Q: What surface does the antibody cover on its target, a DUF305 domain-containing protein from Caulifigura coniformis?

A: It covers a helical face where glutamates and lysines surround small nonpolar patches. All structures and binding outcomes here are computational estimates, and none has been measured.

Q: The target sequence is: MVKSMSEMNDMMAKHLGKKDPEFEKRFIDLMIPHHEGAVVMAQQALKEANRPELKKMAEEIIAAQEKEIEQLKKWRRDWYGQKQP

The starting antibody Fv, numbered sequentially along each chain, is: VH: EVQLLESGGGLVQPGGSLRLSCAASGFTSNIHSINWVRQAPGKGLEWVSSIHLALGSKYYADSLKGRFTISRDNSKNTLYLQMNSLRAEDTAVYYCARTKFLALDIWGQGTLVTVSS VL: QSVLTQPPSASGTPGQRVTISCTGTSSNAEHLSSMSWYQQLPGTAPKLLIYGNDERASGVPNRFSGSKSGTSASLAISGLRSEDFADYYCGTLDRNTLQWVFGGGTRLEIK

Backbone model:
Amino acid sequence: MVKSMSEMNDMMAKHLGKKDPEFEKRFIDLMIPHHEGAVVMAQQALKEANRPELKKMAEEIIAAQEKEIEQLKKWRRDWYGQKQP
Amino acid sequence: EVQLLESGGGLVQPGGSLRLSCAASGFTSNIHSINWVRQAPGKGLEWVSSIHLALGSKYYADSLKGRFTISRDNSKNTLYLQMNSLRAEDTAVYYCARTKFLALDIWGQGTLVTVSS
Amino acid sequence: QSVLTQPPSASGTPGQRVTISCTGTSSNAEHLSSMSWYQQLPGTAPKLLIYGNDERASGVPNRFSGSKSGTSASLAISGLRSEDFADYYCGTLDRNTLQWVFGGGTRLEIK
């Protein structure tokens, strides 16, 4: 389990790659789903954990990561521009 | 743009059944929950039920005593609230609302359920 | 029994500042998540104003602000306008039951 998560992290770093004109776009496009995974894990922890300290941390993770997702989406839109519906 | 639209409300007799629908559009991810929240005439907000779109977890207010079931169709764009054994106190406007930012950030316009003889 | 207590009404005059309180019990405080605030204009659905105790939702004017200290949260509205006539609800997620709870609502009158 931990090993397979480490392998996924290595694949993300490989796909992100090095400096080129598309680097920042790749960062955004990889980081949004990575953050969504963290949110789902924290939501499950909020449900299943017994320790109040862990539930509190899970809540903080959800709050912070959802804000970052929205900021990343805003930059994606502003810098690489799609017509808004 | 995310939008929620409720339908299926109407007049029903005590003991009857009714199924409400919540049509969802504009969702780009499934990491959020959708909730049913009701408001009896002249009263405050009361949470009824929720479903997590990715995890499938379902939750219900204790006061329902197993009479209501939340579900999602195969298209993934419509959620339902099946209401059985309806009582006068179930008369309310029923809203669907999304959980995001640990808050109910988007609400539909509501559908009225009236339980009366 | 309401987990969250709000005054049933509040009032102010145009241009003034009003606060609406929302108080949880001390026995529930550790289990309640961050506070959110909702505006319900007459005949309409609720609309999110404040989440995370003090963050404004998109499009909400900065004259709306939220705060929380201990078991008590407040919504403040400065520069009151006639269009602020509405019912205001606080709400939070109970971390133990994963159920939403709401205050009873506060009717704000603009005199």

In the first candidate, what does heavy Leu102→Phe do?

A: This CDR-H3 leucine rests against target Glu59 and Ile62. The replacement is predicted to be tolerated, with no real gain, and is not kept. Phenylalanine also reaches target Leu46, so there seems to be room for a ring but little reward.

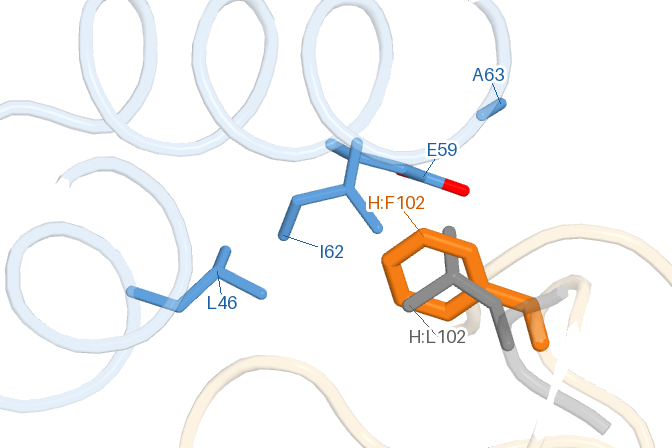
Heavy Leu102→Phe is shown near target Leu46, Glu59 and Ile62, with the old side chain gray, the new one orange and target residues blue. Dashes in these pictures mark polar contacts in a single prediction; the text goes by what most predictions agree on, which may be fewer bonds.

Q: What about heavy Phe101→His with heavy Leu102→Tyr?

A: Next to that same leucine, Phe101 lies against target Glu66 and Glu70, and its backbone hydrogen-bonds to Glu66. The pair is predicted to be severely damaging. No reliable binding pose emerges. Making both residues more polar may undermine CDR-H3's packing, but neither can be singled out.

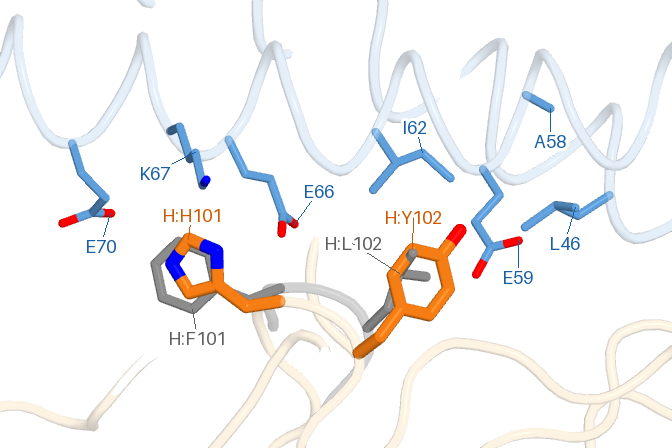
Heavy Phe101→His and Leu102→Tyr appear with target Leu46, Glu59, Ile62, Glu66 and Glu70.

Q: How does light Arg95→Leu fare?

A: This CDR-L3 arginine touches target Leu46, forms a salt bridge with Glu59 and bonds to Lys55 through its backbone. The candidate outperforms the start in silico and becomes the best design so far. Leucine gives up the salt bridge but keeps the other contacts. A nonpolar side chain probably suits Leu46 better, and it removes a positive charge near Lys55.

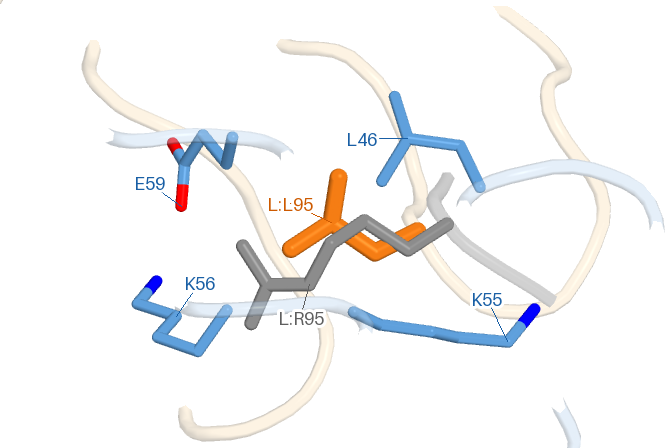
Light Arg95→Leu is drawn with target Leu46, Lys55 and Glu59.

Q: And light Asn96→Met, next door?

A: The asparagine only grazes target Lys55. Predicted affinity is essentially unchanged, so it stays. Methionine lies more fully against the lysine, a contact that apparently adds little.

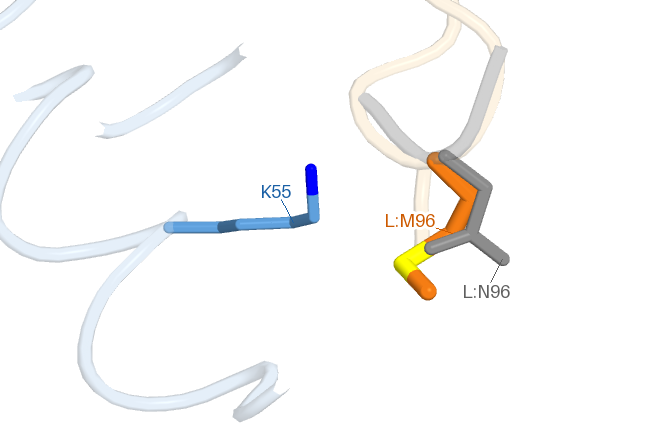
Light Asn96→Met is shown beside target Lys55.

Q: What happens with heavy His52→Asn and heavy Lys100→Tyr?

A: His52, in CDR-H2, touches and hydrogen-bonds to target Gln43. Lys100, in CDR-H3, pairs with target Glu70 but sits near the like-charged Lys73. This candidate is superior by the score, and both replacements carry forward.

Asparagine keeps the Gln43 bond, while tyrosine lies against Glu66 and Glu70 and hydrogen-bonds to the latter. Nearby contacts rearrange: heavy Ala54 gains target Val40, for example, while heavy His32 loses its bond to Glu66. Broader packing and relief of repulsion are plausible causes, though the credit belongs to the pair.

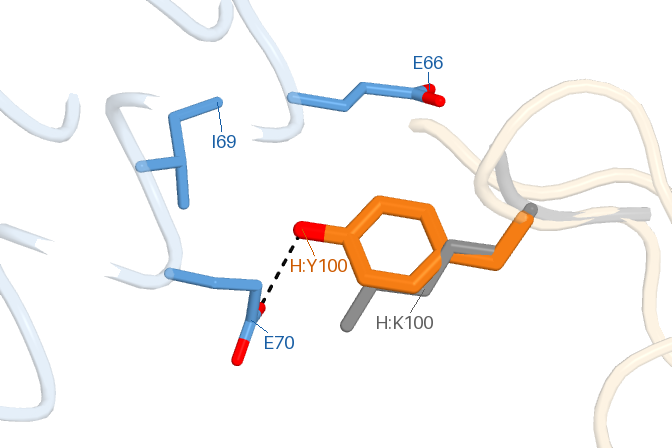
Heavy Lys100→Tyr appears with target Glu66, Ile69 and Glu70.

Q: What comes of heavy Tyr59→Trp with heavy Tyr100→Ile?

A: Tyr59, in CDR-H2, now just brushes target Lys47, while Tyr100 covers Glu66 and Glu70. Predicted affinity decreases, and both tyrosines stay. Tryptophan finds no lasting contact, and isoleucine hardly reaches the glutamates. Losing the ring and hydrogen bond at position 100 may be the larger cost.

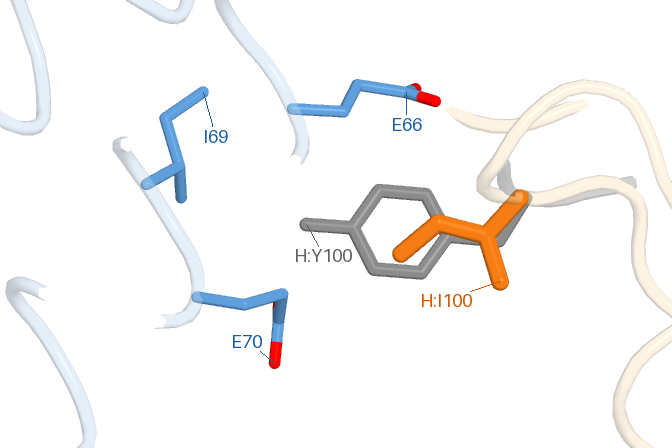
Heavy Tyr100→Ile is drawn against target Glu66, Ile69 and Glu70.

Q: Suppose heavy Tyr100→Gln is combined with light Leu95→Arg?

A: The tyrosine lies on target Glu66 and Glu70, and the leucine touches Leu46 and Glu59, with a backbone bond to Lys55. The combination underperforms in silico and is dropped. Glutamine retains the Glu70 hydrogen bond without the packing, while arginine regains the Glu59 salt bridge but loses the Lys55 bond. Both may contribute, which fits the earlier preference for leucine.

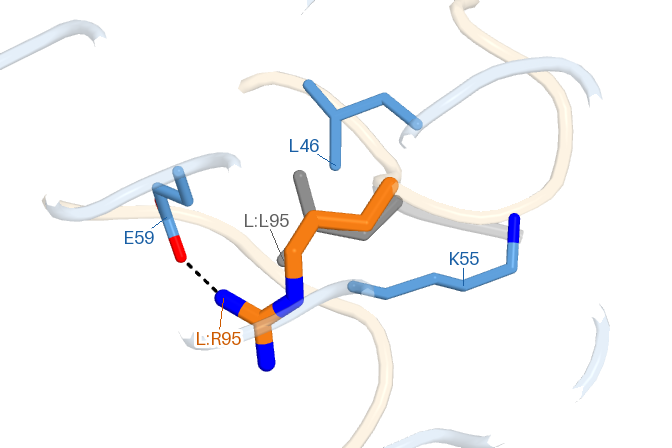
Light Leu95→Arg is shown with target Leu46, Lys55 and Glu59.

Q: What do heavy Tyr59→Glu and heavy Leu102→Arg do together?

A: Tyr59 skims target Lys47, and Leu102 now contacts Glu59, Ile62 and Ala63. The result is level by the score, so neither is kept. The new glutamate forms a salt bridge with Lys47, and the arginine with target Glu59. However, the Ile62 contact disappears, heavy Phe101 leaves Lys67, and light Ser34 loses its bond to Glu59. Gains and losses may cancel.

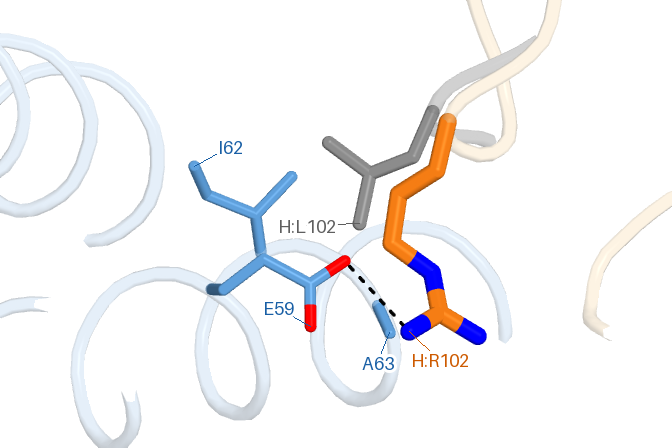
Heavy Leu102→Arg appears beside target Glu59, Ile62 and Ala63.

Q: How about light Ser34→Arg?

A: This CDR-L1 serine bonds to target Glu59 through its backbone. Arginine is predicted to be advantageous and joins the best design so far. It preserves that bond, lies along Glu59 and forms a salt bridge with it, while light Ser33 also settles against Glu59. The likely benefit is a complementary charge added without sacrificing existing contacts.

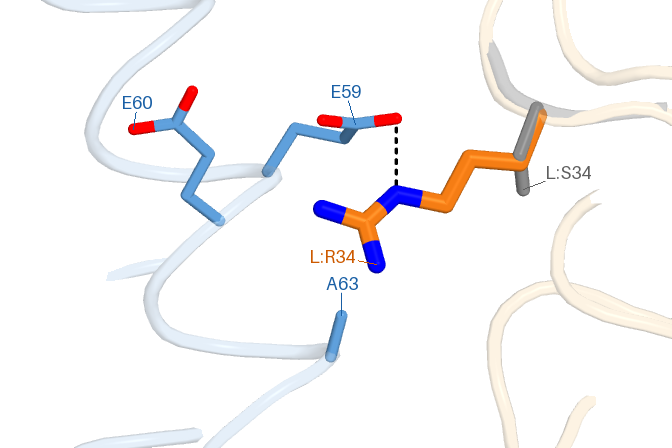
Light Ser34→Arg is drawn with target Glu59, Glu60 and Ala63.

Q: What does light Arg34→Lys change?

A: The arginine holds target Glu59 by packing, charge and a backbone bond. Lysine performs about equally in silico, and arginine stays. The backbone bond survives while the salt bridge moves to Glu60, suggesting that either long, positive side chain suits this acidic spot.

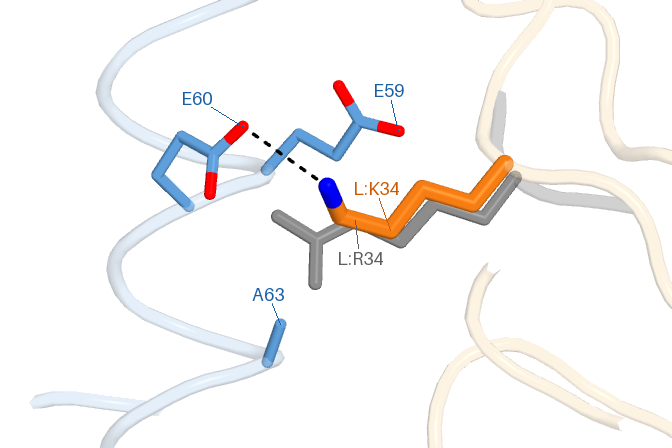
Light Arg34→Lys is shown near target Glu59, Glu60 and Ala63.

Q: And heavy Ile31→Arg?

A: This CDR-H1 isoleucine sits against target Glu36 and Val39, with a backbone bond to Gln43. The candidate is inferior by the score and is set aside. Arginine gains a salt bridge with Glu36 and trades Val39 for Val40, while heavy Thr28 loses its hydrogen bond to Lys73. A compact nonpolar side chain probably fits this partly hydrophobic patch better.

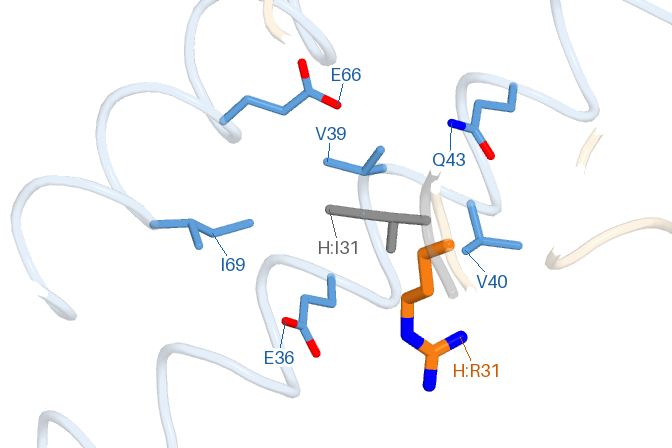
Heavy Ile31→Arg appears with target Glu36, Val39, Val40 and Gln43.

Q: What follows from heavy Leu55→Thr with light Leu95→Asp?

A: The heavy leucine, in CDR-H2, covers target Val40, Gln43 and Gln44, and the light one touches Leu46 and Glu59. Predicted affinity decreases sharply, and both leucines stay. The complex has no dependable modelled arrangement, so any reason is tentative. Two nonpolar side chains are lost at once, and aspartate could repel Glu59.

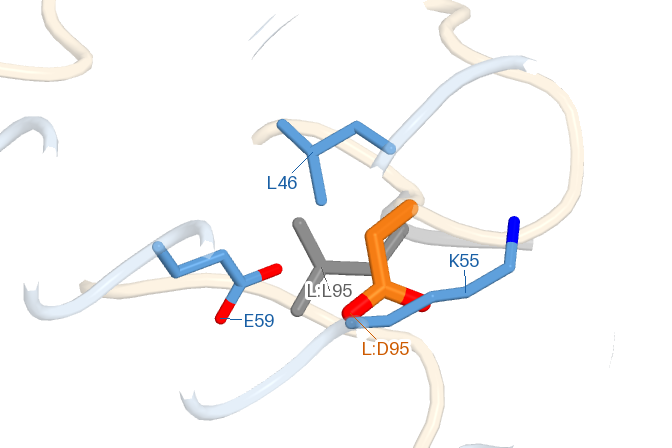
Light Leu95→Asp is drawn beside target Leu46, Lys55 and Glu59.

Q: How does heavy Tyr100→Trp compare?

A: Tyrosine rests on target Glu66 and Glu70 and hydrogen-bonds to Glu70. Tryptophan underperforms it in silico and is not adopted. It keeps those contacts and adds Ile69, though light Ser33 no longer rests on Glu59. The local contacts do not explain the decline.

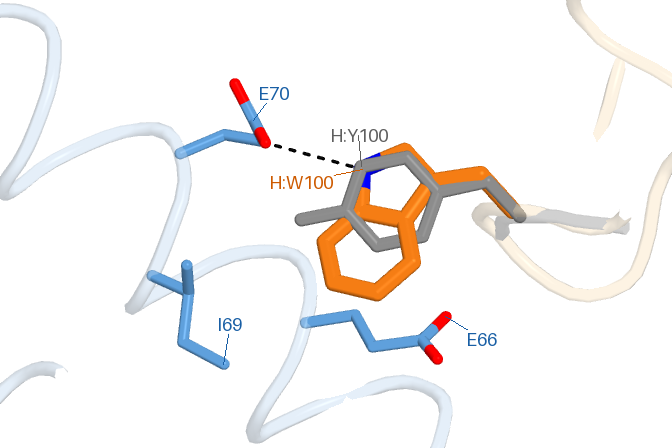
Heavy Tyr100→Trp is shown with target Glu66, Ile69 and Glu70.

Q: What about light Ser33→His with light Arg34→Lys?

A: Both original residues touch and hydrogen-bond to target Glu59, and arginine adds its salt bridge. The pair is predicted to be damaging and is dropped. Histidine keeps a Glu59 bond and reaches Lys56, while lysine pairs with Glu60 and loses the backbone bond. Since lysine alone is tolerated, the histidine or the combination is the likelier problem.

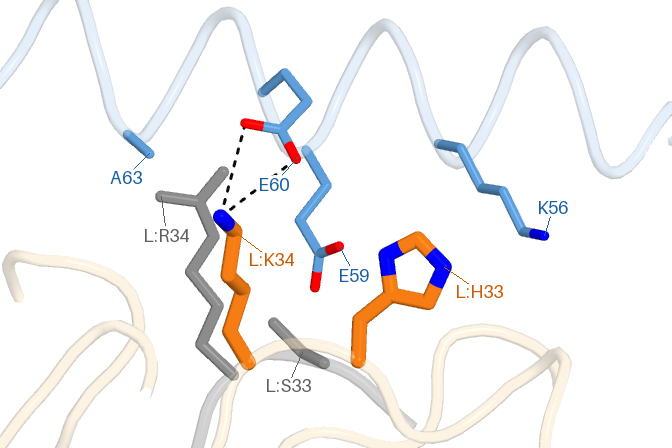
Light Ser33→His and Arg34→Lys appear with target Lys56, Glu59 and Glu60.

Q: And heavy Ser29→Val with light Arg34→Gly?

A: The CDR-H1 serine hydrogen-bonds to target Glu36, and the arginine grips Glu59. This candidate is far inferior by the score, so neither carries forward. Valine scarcely meets Glu36, and glycine keeps only the backbone bond. Heavy Thr28 also loses Lys73, and heavy Leu102 loses Ala63. Weakening two separate parts of the interface probably compounds the cost.

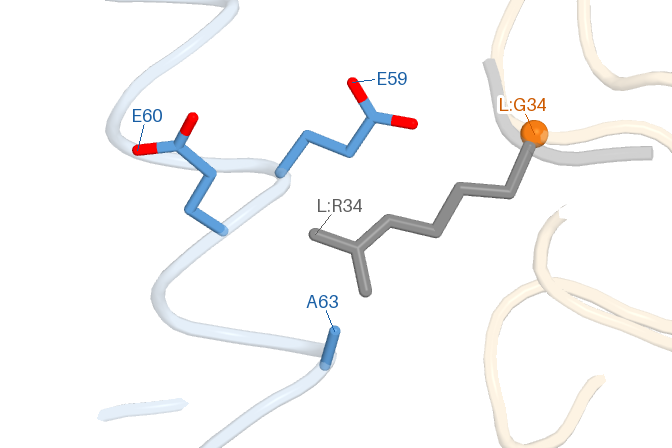
Light Arg34→Gly is drawn near target Glu59, Glu60 and Ala63.

Q: What does light Arg34→Val do by itself?

A: The arginine lies along target Glu59 and pairs with its charge. Predicted affinity decreases steeply, and arginine stays. Valine retains only the backbone bond, the binder shifts, and light Ser33 and Leu95 stop resting on Glu59. Serine also lacks a charge, so valine's branched, nonpolar shape may be an additional burden.

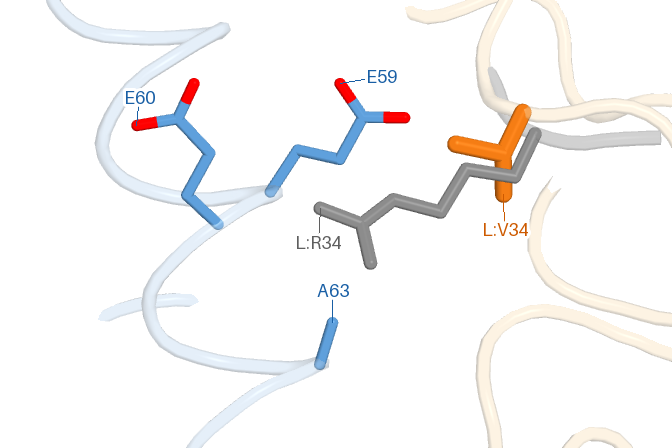
Light Arg34→Val is shown with target Glu59, Glu60 and Ala63.

Q: How does heavy Tyr100→Ile fare alone?

A: Tyrosine spans target Glu66 and Glu70. Isoleucine is inferior by the score and is not kept. It touches only Glu70, with no hydrogen bond, and small contact gains elsewhere do not compensate. This supports the idea that tyrosine's flat ring and hydroxyl suit the glutamates.

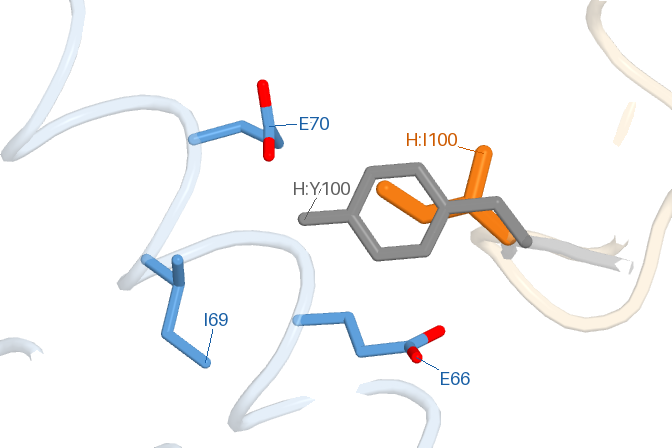
Heavy Tyr100→Ile appears beside target Glu66, Ile69 and Glu70.

Q: And heavy Leu102→Trp?

A: Leucine fits against target Glu59, Ile62 and Ala63. The replacement is predicted to be damaging, so leucine stays. Tryptophan adds Leu46 and a hydrogen bond to the backbone of Glu59, but light Arg34 loses its own backbone bond to that residue. The site seems to accept phenylalanine, while this larger ring may crowd its neighbors.

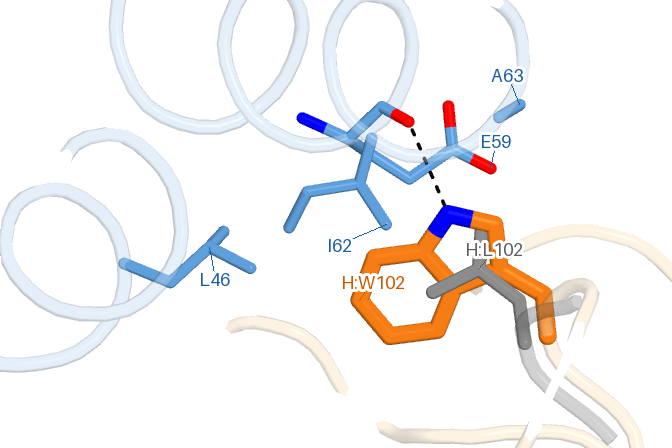
Heavy Leu102→Trp is drawn with target Leu46, Glu59, Ile62 and Ala63.

Q: Which design is best overall?

A: The one carrying heavy His52→Asn and Lys100→Tyr with light Ser34→Arg and Arg95→Leu. It far outperforms the start in silico, although its predicted interface is only moderately confident.

Its sequence is: VH: EVQLLESGGGLVQPGGSLRLSCAASGFTSNIHSINWVRQAPGKGLEWVSSINLALGSKYYADSLKGRFTISRDNSKNTLYLQMNSLRAEDTAVYYCARTYFLALDIWGQGTLVTVSS VL: QSVLTQPPSASGTPGQRVTISCTGTSSNAEHLSRMSWYQQLPGTAPKLLIYGNDERASGVPNRFSGSKSGTSASLAISGLRSEDFADYYCGTLDLNTLQWVFGGGTRLEIK

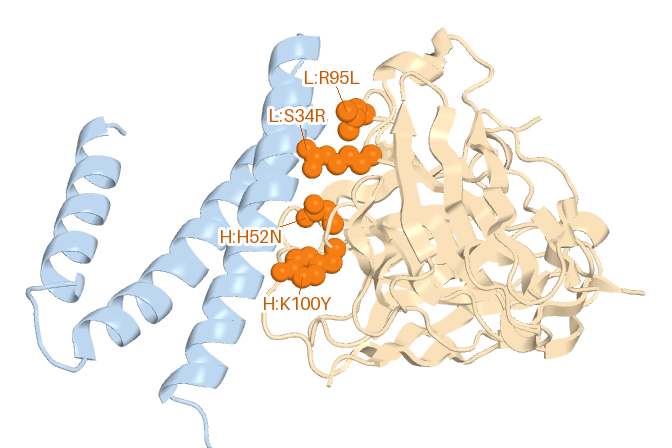
The whole final complex is shown with the target pale blue, the binder pale orange and side chains that differ from the start as orange spheres.

Q: What does this target want from a binder?

A: The predictions favor a long, positive side chain at light 34, facing target Glu59 and Glu60, and leucine at light 95, beside Leu46. In the heavy chain they favor tyrosine at 100 over Glu66 and Glu70, leucine or phenylalanine at 102 against Ile62, and isoleucine at 31 against Val39. Heavy Ser29, Asn52, Leu55 and Phe101 and light Ser33 also support the modelled interface, though none is tested alone.

The predictions discourage valine at light 34, tryptophan at heavy 100 or 102, and isoleucine at heavy 100. They also warn against trading a nonpolar fit for a salt bridge, as with arginine at heavy 31 or light 95. Charge appears most useful where it adds to the contacts already in place.